The target is a carrier domain-containing protein from Coriobacteriales, possibly a single domain of the full protein.

Target sequence: MDKNELLATLAGLAKEAYKTDADITPDTTFDELGKGSMKMIALTSMIENELDAEVTVSEIMNMKTFGELVDRVAEEVEE

Starting antibody Fv, numbered sequentially along each chain: VH: EVQLVESGGGLVQPGGSLRLSCAASGFTFSKYNMTWVRQAPGKGLEWVSYIIRLFGSTYYADSVKGRFTISRDNSKNTLYLQMNSLRAEDTAVYYCARGLRSRKSYIMDVWGQGTLVTVSS VL: DIQMTQSPSSLSASVGDRVTITCQASQDIEKNVNWYQQKPGKAPKLLIYDASKLQTGVPSRFSGSGSGTDFTFTISSLQPEDIATYYCQQYLSRRLTFGQGTKVEIK

The two are predicted to dock like this:
Amino acid sequence: MDKNELLATLAGLAKEAYKTDADITPDTTFDELGKGSMKMIALTSMIENELDAEVTVSEIMNMKTFGELVDRVAEEVEE
Amino acid sequence: EVQLVESGGGLVQPGGSLRLSCAASGFTFSKYNMTWVRQAPGKGLEWVSYIIRLFGSTYYADSVKGRFTISRDNSKNTLYLQMNSLRAEDTAVYYCARGLRSRKSYIMDVWGQGTLVTVSS
Amino acid sequence: DIQMTQSPSSLSASVGDRVTITCQASQDIEKNVNWYQQKPGKAPKLLIYDASKLQTGVPSRFSGSGSGTDFTFTISSLQPEDIATYYCQQYLSRRLTFGQGTKVEIK
Repeated sequence: MDKNELLATLAGLAKEAYKTDADITPDTTFDELGKGSMKMIALTSMIENELDAEVTVSEIMNMKTFGELVDRVAEEVEE
Repeated sequence: EVQLVESGGGLVQPGGSLRLSCAASGFTFSKYNMTWVRQAPGKGLEWVSYIIRLFGSTYYADSVKGRFTISRDNSKNTLYLQMNSLRAEDTAVYYCARGLRSRKSYIMDVWGQGTLVTVSS
Repeated sequence: DIQMTQSPSSLSASVGDRVTITCQASQDIEKNVNWYQQKPGKAPKLLIYDASKLQTGVPSRFSGSGSGTDFTFTISSLQPEDIATYYCQQYLSRRLTFGQGTKVEIK
């Protein structure tokens, strides 16, 4: 799996879940995106549907940066 | 046999530096996250640092951030911890452990026997 | 950081006794708890993962339960080789944290 491809996929899902056109990079914080639980629920559903990765809202609420999410998903989709 | 062996501990003065190594054998090193956990004499376990297998992202406890650097060399099956600006409170046995994520579970299933770092004047 | 508080800090029990150790998380951590055994002078050993799942090769007298904030570790019949300090550890956050430990001794 390509790191850049995964990052691009996840950034696209996050833009959709958070309804934002902002650039999303590994250094983007969830504080900047907003920690609304409904948007996080949407994001986790998209990740499960598109990547078959089980990441929970509770996990994301304990992340600071988008890069942490990329690492978490990468661990699951690369067996 | 899966095995982790730490080395590089010793006596060092405050403000000094040490580099710890953890030699891995018996498994595919590059497929695991690697972790340092320390234990001060007579105290409990404290997570120190974590390096992700895939992209090499690093995470640190606040108590060591900016002073310690975790790294790995997959070609040598070796994990490292560079410890700078050492303080008396860094005195501990340092364990390396491999980390495995399987679905939502995250476990440290193999640990080394530890290497002692003593920071004293 | 997520705090893990173990109780009791130490205990003394007879061979054959049921031993119970509890761990309380400062926030909901689902089932993201492991339990480790550390015998004197040795490295920690994983016993229980995902709150209740027994690691391969661990005797069935060890068990775990709980979810959310309250977790229990049980030794159904204490054996002499179970003298150790036991630690809970959360992994909901990448900033892993351990409980302070529970020292178990034989009286």

All structures and changes in binding described here are predictions, not measurements.

Trial 1 combines heavy-chain I52T/F55A in CDR-H2, and computed binding falls far below that of the starting design. In the starting design, Ile52 rests against target Asp71, while Phe55 covers target Lys3, Val70 and Ala74. Both replacements are smaller and plausibly leave this surface poorly covered. The variant has no reliable docked structure, however, and the loss cannot be assigned to either mutation. The starting design remains the incumbent, the best so far.

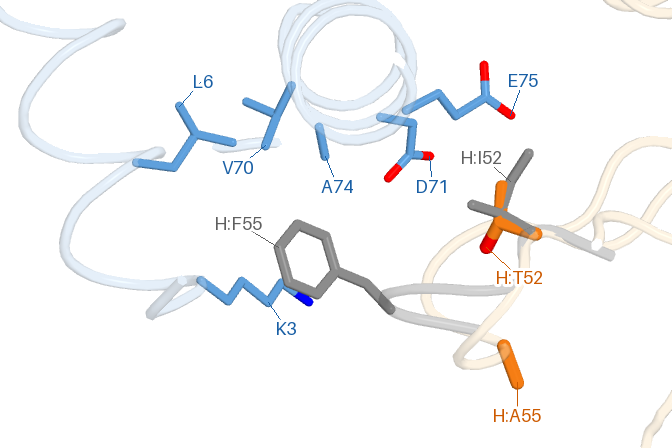
Heavy-chain I52T/F55A laid onto the earlier pose near target Lys3, Val70, Asp71 and Ala74, with old side chains gray, new ones orange and target residues blue. In every panel, a dashed line is a polar contact in that particular model; the text goes by what most predictions agree on, which may be fewer bonds.

Trial 2, heavy-chain R53V with light-chain R94G, is computed to be strongly unfavorable. Heavy-chain Arg53 forms a salt bridge with target Glu78 and hydrogen-bonds to its backbone. Light-chain Arg94, in CDR-L3, lies against target Asp71 and pairs with Glu75. Neither valine nor glycine offers the charge or reach to engage this acidic helix in the same way. That is a likely explanation, though the variant's placement is too uncertain to confirm it. Both arginines stay.

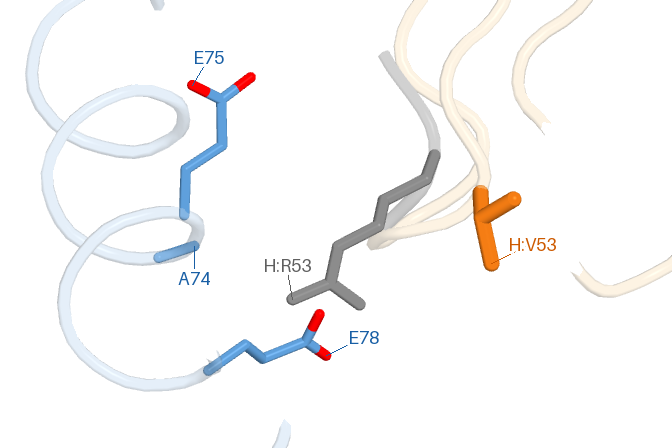
Heavy-chain R53V beside target Ala74, Glu75 and Glu78.

Trial 3 makes heavy-chain I52R/F55Y, and computed binding goes down sharply. An arginine near target Asp71 looks complementary in charge, but it is much longer than the isoleucine that fits there. Tyrosine keeps the ring of Phe55 while bringing a hydroxyl toward the nonpolar target residues Val70 and Ala74. Crowding or a poorly accommodated polar group could be responsible, but no dependable pose emerges to distinguish them. The pair is dropped.

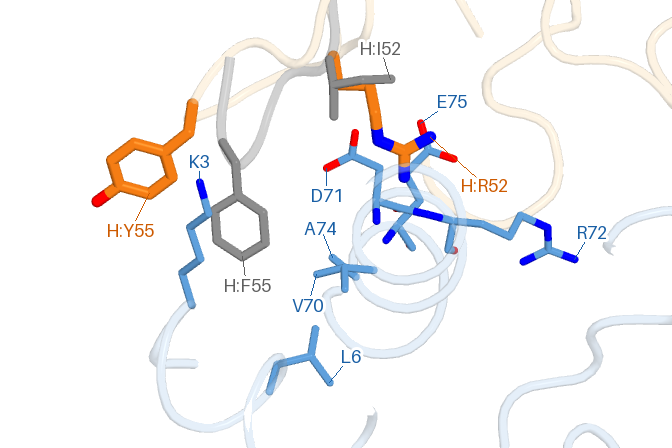
Heavy-chain I52R/F55Y laid onto the earlier pose, with target Lys3, Val70, Asp71, Arg72, Ala74 and Glu75.

Trial 4 tests heavy-chain I52H alone, with a large drop in computed binding. A branched aliphatic side chain against target Asp71 gives way to a flat, polar ring, and the complex can no longer be modelled with confidence. Changing this position is therefore enough to upset the starting design, perhaps because the site depends on the shape of isoleucine. The incumbent is unchanged.

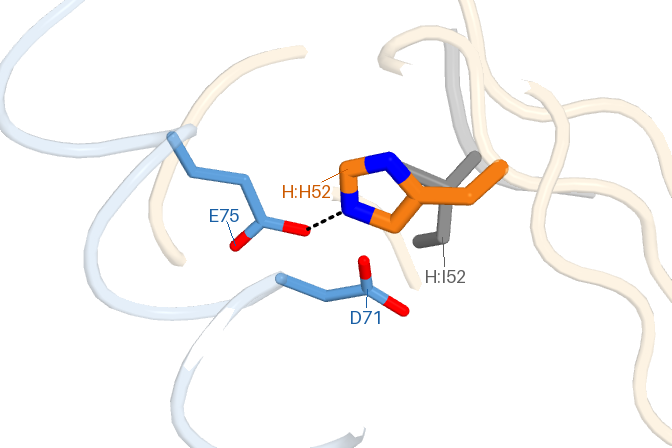
Heavy-chain I52H next to target Asp71 and Glu75.

In trial 5, light-chain R94Y is computed to be favorable. The arginine's salt bridge to target Glu75 is gone, but the tyrosine hydrogen-bonds to that residue and to the backbone of Asp71 and Arg72. It also packs along Asp71, Arg72 and Glu75. A broad ring with a polar tip seems to suit this helix better than a flexible cation, especially with the target's own Arg72 nearby. Elsewhere, salt bridges appear between heavy-chain Asp62 and target Lys64 and between heavy-chain Arg103 and target Glu76, and light-chain Ile2 meets target Asn62. This variant becomes the incumbent.

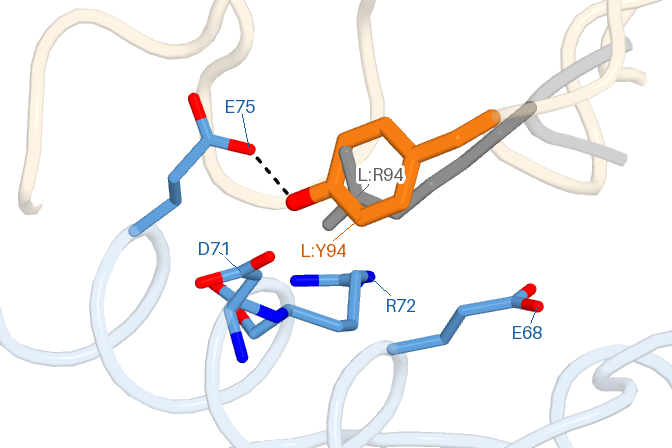
Light-chain R94Y among target Glu68, Asp71, Arg72 and Glu75.

Trial 6 applies heavy-chain I52H to the new incumbent, and computed binding goes down. Here Ile52 only grazes target Asp71 and Glu75, whereas histidine packs against both and hydrogen-bonds to Glu75 and the Asp71 backbone. Light-chain Tyr94 also reaches target Glu68. However, heavy-chain Asp62 loses its salt bridge to target Lys64, and heavy-chain Arg101 no longer lies against Glu75. The local gains may come at the expense of the wider fit, and Ile52 is retained.

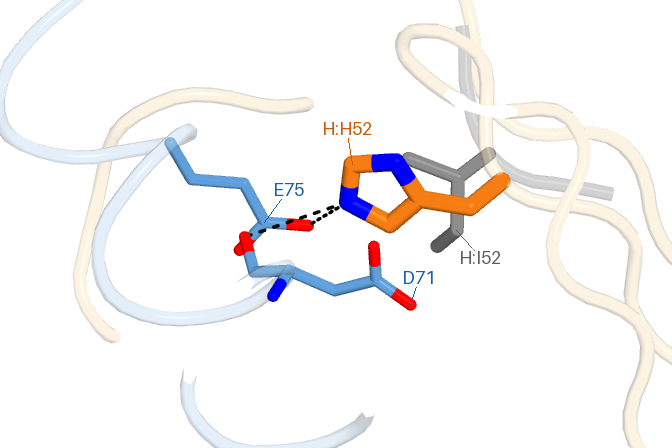
Heavy-chain I52H with target Asp71 and Glu75.

With heavy-chain L54I in trial 7, computed binding goes up. This CDR-H2 position sits against target Ala74, Glu75 and Glu78 both before and after the mutation, so the contacts do not explain the gain. Isoleucine branches closer to the backbone and might steady the loop or fit the helix more snugly. Ile54 joins light-chain Tyr94 in the incumbent.

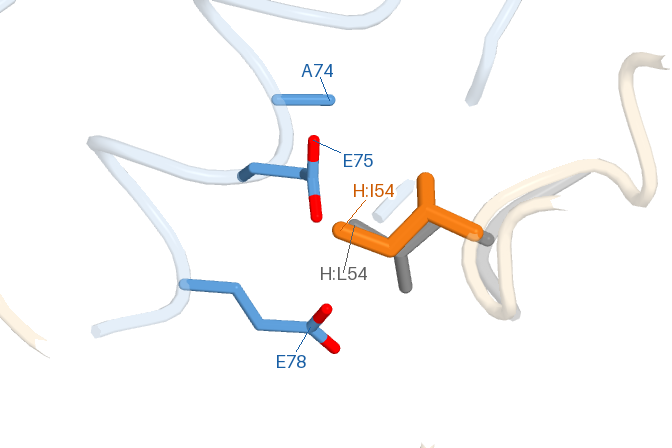
Heavy-chain L54I against target Ala74, Glu75 and Glu78.

Trial 8 pairs heavy-chain F55L with light-chain D28H and is computed to be unfavorable. In the incumbent, Phe55 spans target Met1, Lys3 and Ala74. Leucine keeps Lys3 and Ala74 and picks up Asp71, but loses Met1. Light-chain position 28, in CDR-L1, only brushes target Ser58 as either aspartate or histidine. Losing the ring is a plausible cause, although the charge change at position 28 could also contribute. Neither mutation is kept.

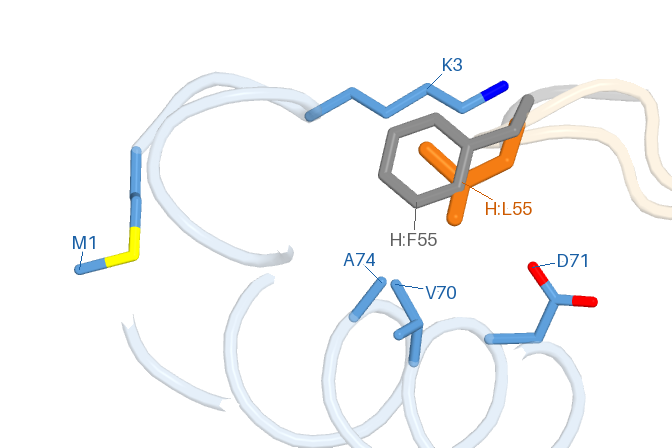
Heavy-chain F55L with target Met1, Lys3, Val70, Asp71 and Ala74.

Trial 9, heavy-chain S102E, leaves computed binding essentially unchanged. Neither serine nor glutamate at this CDR-H3 position makes a lasting contact with the target. The added negative charge is probably tolerated because it stays clear of the acidic surface. The incumbent keeps Ser102.

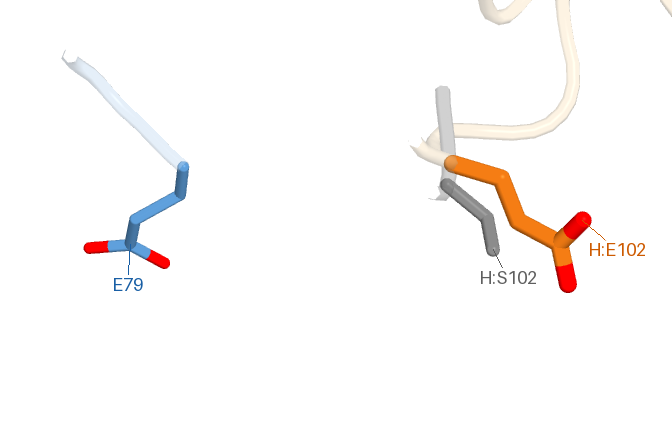
Heavy-chain S102E shown with target Glu79.

Trial 10 is the reversion light-chain Y94R, and it lowers computed binding. Arginine recovers the salt bridge to target Glu75 but gives up the tyrosine's hydrogen bonds and its packing along Asp71, Arg72 and Glu75. Light-chain Ile2 and Glu30 also lose their packing against target Asn62 and Thr56, respectively. Together with trial 5, this suggests that the tyrosine's fit is worth more here than the ion pair. Tyr94 stays.

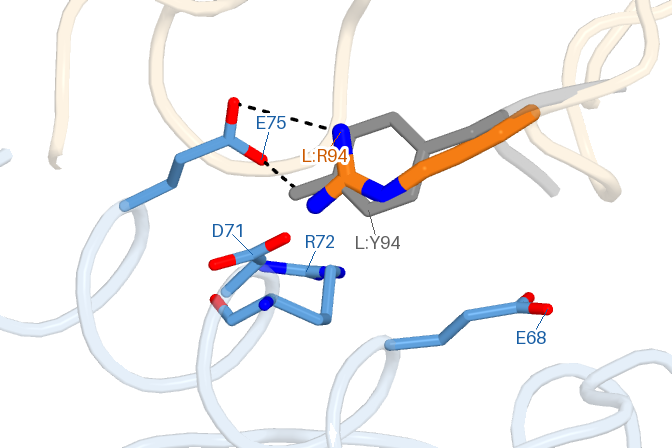
Light-chain Y94R among target Glu68, Asp71, Arg72 and Glu75.

In trial 11, heavy-chain F55A on its own is computed to be highly unfavorable. A methyl group cannot span the surface that phenylalanine covers across target Met1, Lys3 and Ala74, and the variant finds no trustworthy binding position. This marks the ring as a likely anchor. It also suggests that F55A could have been sufficient for the loss in trial 1, without showing that I52T was harmless. Phe55 is retained.

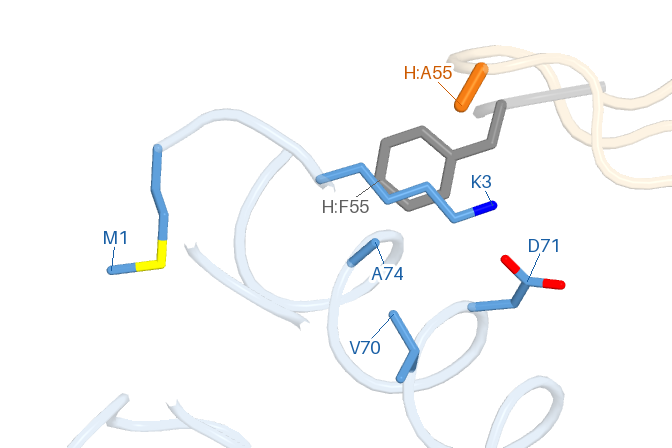
Heavy-chain F55A near target Met1, Lys3, Val70, Asp71 and Ala74.

Trial 12 brings together heavy-chain K104R and light-chain S93G, and computed binding goes up. In the incumbent, Lys104 of CDR-H3 has no persistent partner. Arginine packs against Glu54 in a target loop and forms a salt bridge with it, though it also approaches the like-charged target Arg72. Light-chain position 93 makes only glancing contact with target Asn62 as serine or glycine. Nearby, light-chain Asp1 gains a salt bridge to target Lys64, while light-chain Gln27 loses its hydrogen bond to Asn62.

The longer reach of arginine is an appealing explanation, but glycine may also let CDR-L3 settle differently, and the effects cannot be separated. Both mutations enter the incumbent.

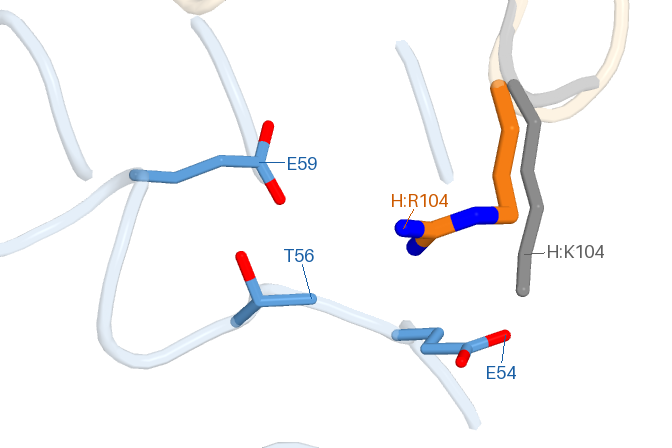
Heavy-chain K104R with target Glu54, Thr56 and Glu59.

Trial 13, heavy-chain I52H/R53Y, is computed to be unfavorable. Histidine keeps the contact with target Asp71 and adds packing and a hydrogen bond to Glu75. Tyr53 hardly reaches target Glu78, with which Arg53 formed a salt bridge. Heavy-chain Phe55 gains target Leu6 and Val70, and light-chain Tyr94 gains Glu68. Against that, heavy-chain Asn33 loses its hydrogen bond to Glu75, Tyr94 loses its bond to the Asp71 backbone, and heavy-chain Arg104 no longer packs against Glu54. Either mutation could contribute, and the incumbent stands.

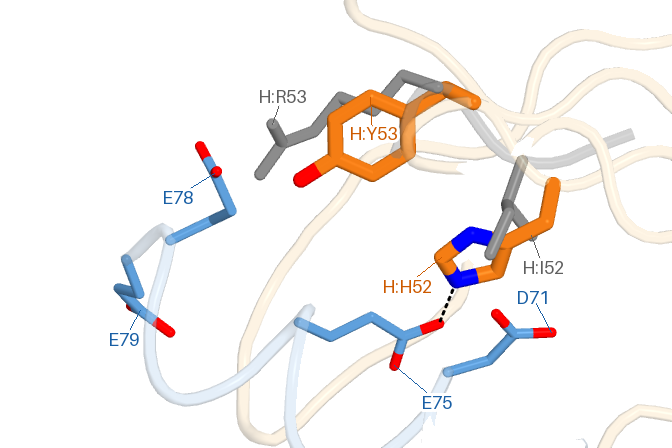
Heavy-chain I52H/R53Y beside target Asp71, Glu75, Glu78 and Glu79.

For heavy-chain I52H/Y106F in trial 14, computed binding goes down. Position 106 in CDR-H3 has no stable target contact with or without its hydroxyl. His52 again hydrogen-bonds to target Glu75 while heavy-chain Asn33 lets go of it, and the same gains appear at heavy-chain Phe55 and light-chain Tyr94. Tyr94 also loses its hydrogen bond to the target Asp71 backbone and its packing against Arg72. The recurring pattern suggests that histidine drives the rearrangement, though an indirect effect of Phe106 remains possible. The pair is not carried forward.

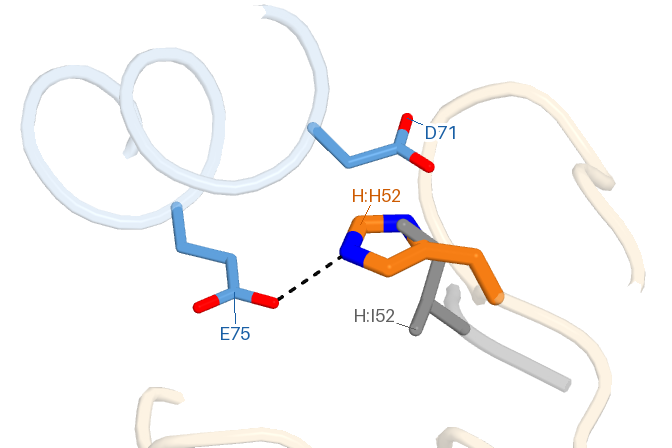
Heavy-chain I52H from this pair, with target Asp71 and Glu75.

Trial 15 isolates heavy-chain I52H in the same incumbent, and computed binding drops steeply. The gains and losses of trial 13 largely recur. His52 bonds to target Glu75, while heavy-chain Asn33 and light-chain Tyr94 lose their hydrogen bonds to Glu75 and the Asp71 backbone, respectively. Heavy-chain Arg104 again loses its packing against target Glu54. Histidine alone is thus sufficient for these shifts, and it appears to disturb the surrounding fit. The contacts do not explain why the penalty is larger than in trials 13 and 14. Ile52 stays.

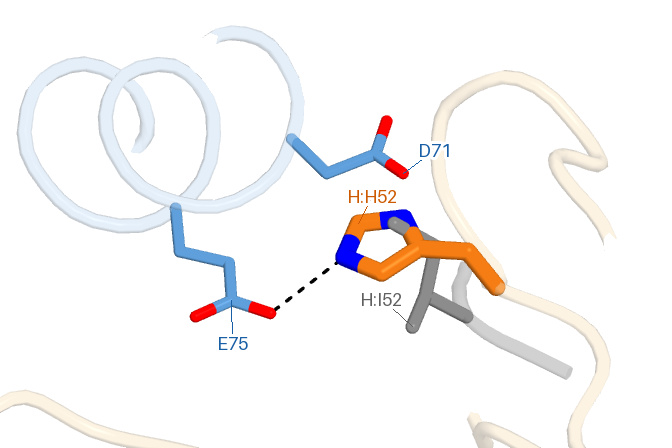
Heavy-chain I52H alone, facing target Asp71 and Glu75.

The best design overall is the incumbent from trial 12, carrying heavy-chain L54I/K104R and light-chain S93G/R94Y. Its computed binding is far better than that of the starting design, and its interface is predicted with moderate confidence.

Final sequence: VH: EVQLVESGGGLVQPGGSLRLSCAASGFTFSKYNMTWVRQAPGKGLEWVSYIIRIFGSTYYADSVKGRFTISRDNSKNTLYLQMNSLRAEDTAVYYCARGLRSRRSYIMDVWGQGTLVTVSS VL: DIQMTQSPSSLSASVGDRVTITCQASQDIEKNVNWYQQKPGKAPKLLIYDASKLQTGVPSRFSGSGSGTDFTFTISSLQPEDIATYYCQQYLGYRLTFGQGTKVEIK

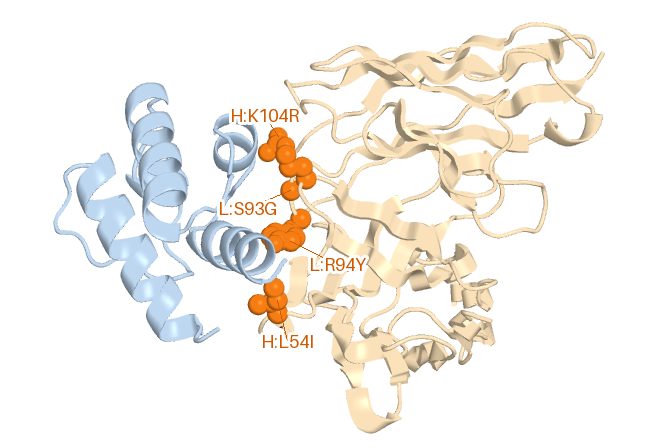
The whole final complex, with the target pale blue, the binder pale orange and the side chains that differ from the start as orange spheres.

The predictions favor a binder that covers the target helix from Glu68 to Glu78 with well-fitting nonpolar and aromatic side chains, supported by polar contacts. On the heavy chain, they favor isoleucine at 52 against target Asp71, isoleucine at 54 over Ala74, Glu75 and Glu78, and phenylalanine at 55 across Met1, Lys3 and Ala74. At light-chain 94, they favor a tyrosine that both packs along the helix and hydrogen-bonds to it.

Around this core, the preferred design pairs heavy-chain Arg53, Arg101 and Arg104 with target Glu78, Glu75 and Glu54, respectively. Heavy-chain Asn33 hydrogen-bonds to Glu75, and Ser57 and Tyr59 to Asp71. Light-chain Asp1, Glu30, Leu92 and Arg95 extend the interface over the target stretch from Thr56 to Glu68. These supporting positions are not tested individually, and Arg104 is favored only in company with light-chain Gly93.

The predictions argue against shrinking heavy-chain Phe55, placing histidine at heavy-chain 52 or returning light-chain 94 to arginine. On this acidic surface, an extra hydrogen bond or salt bridge is no guarantee of better computed binding, and the predictions favor preserving the fit of the neighboring residues.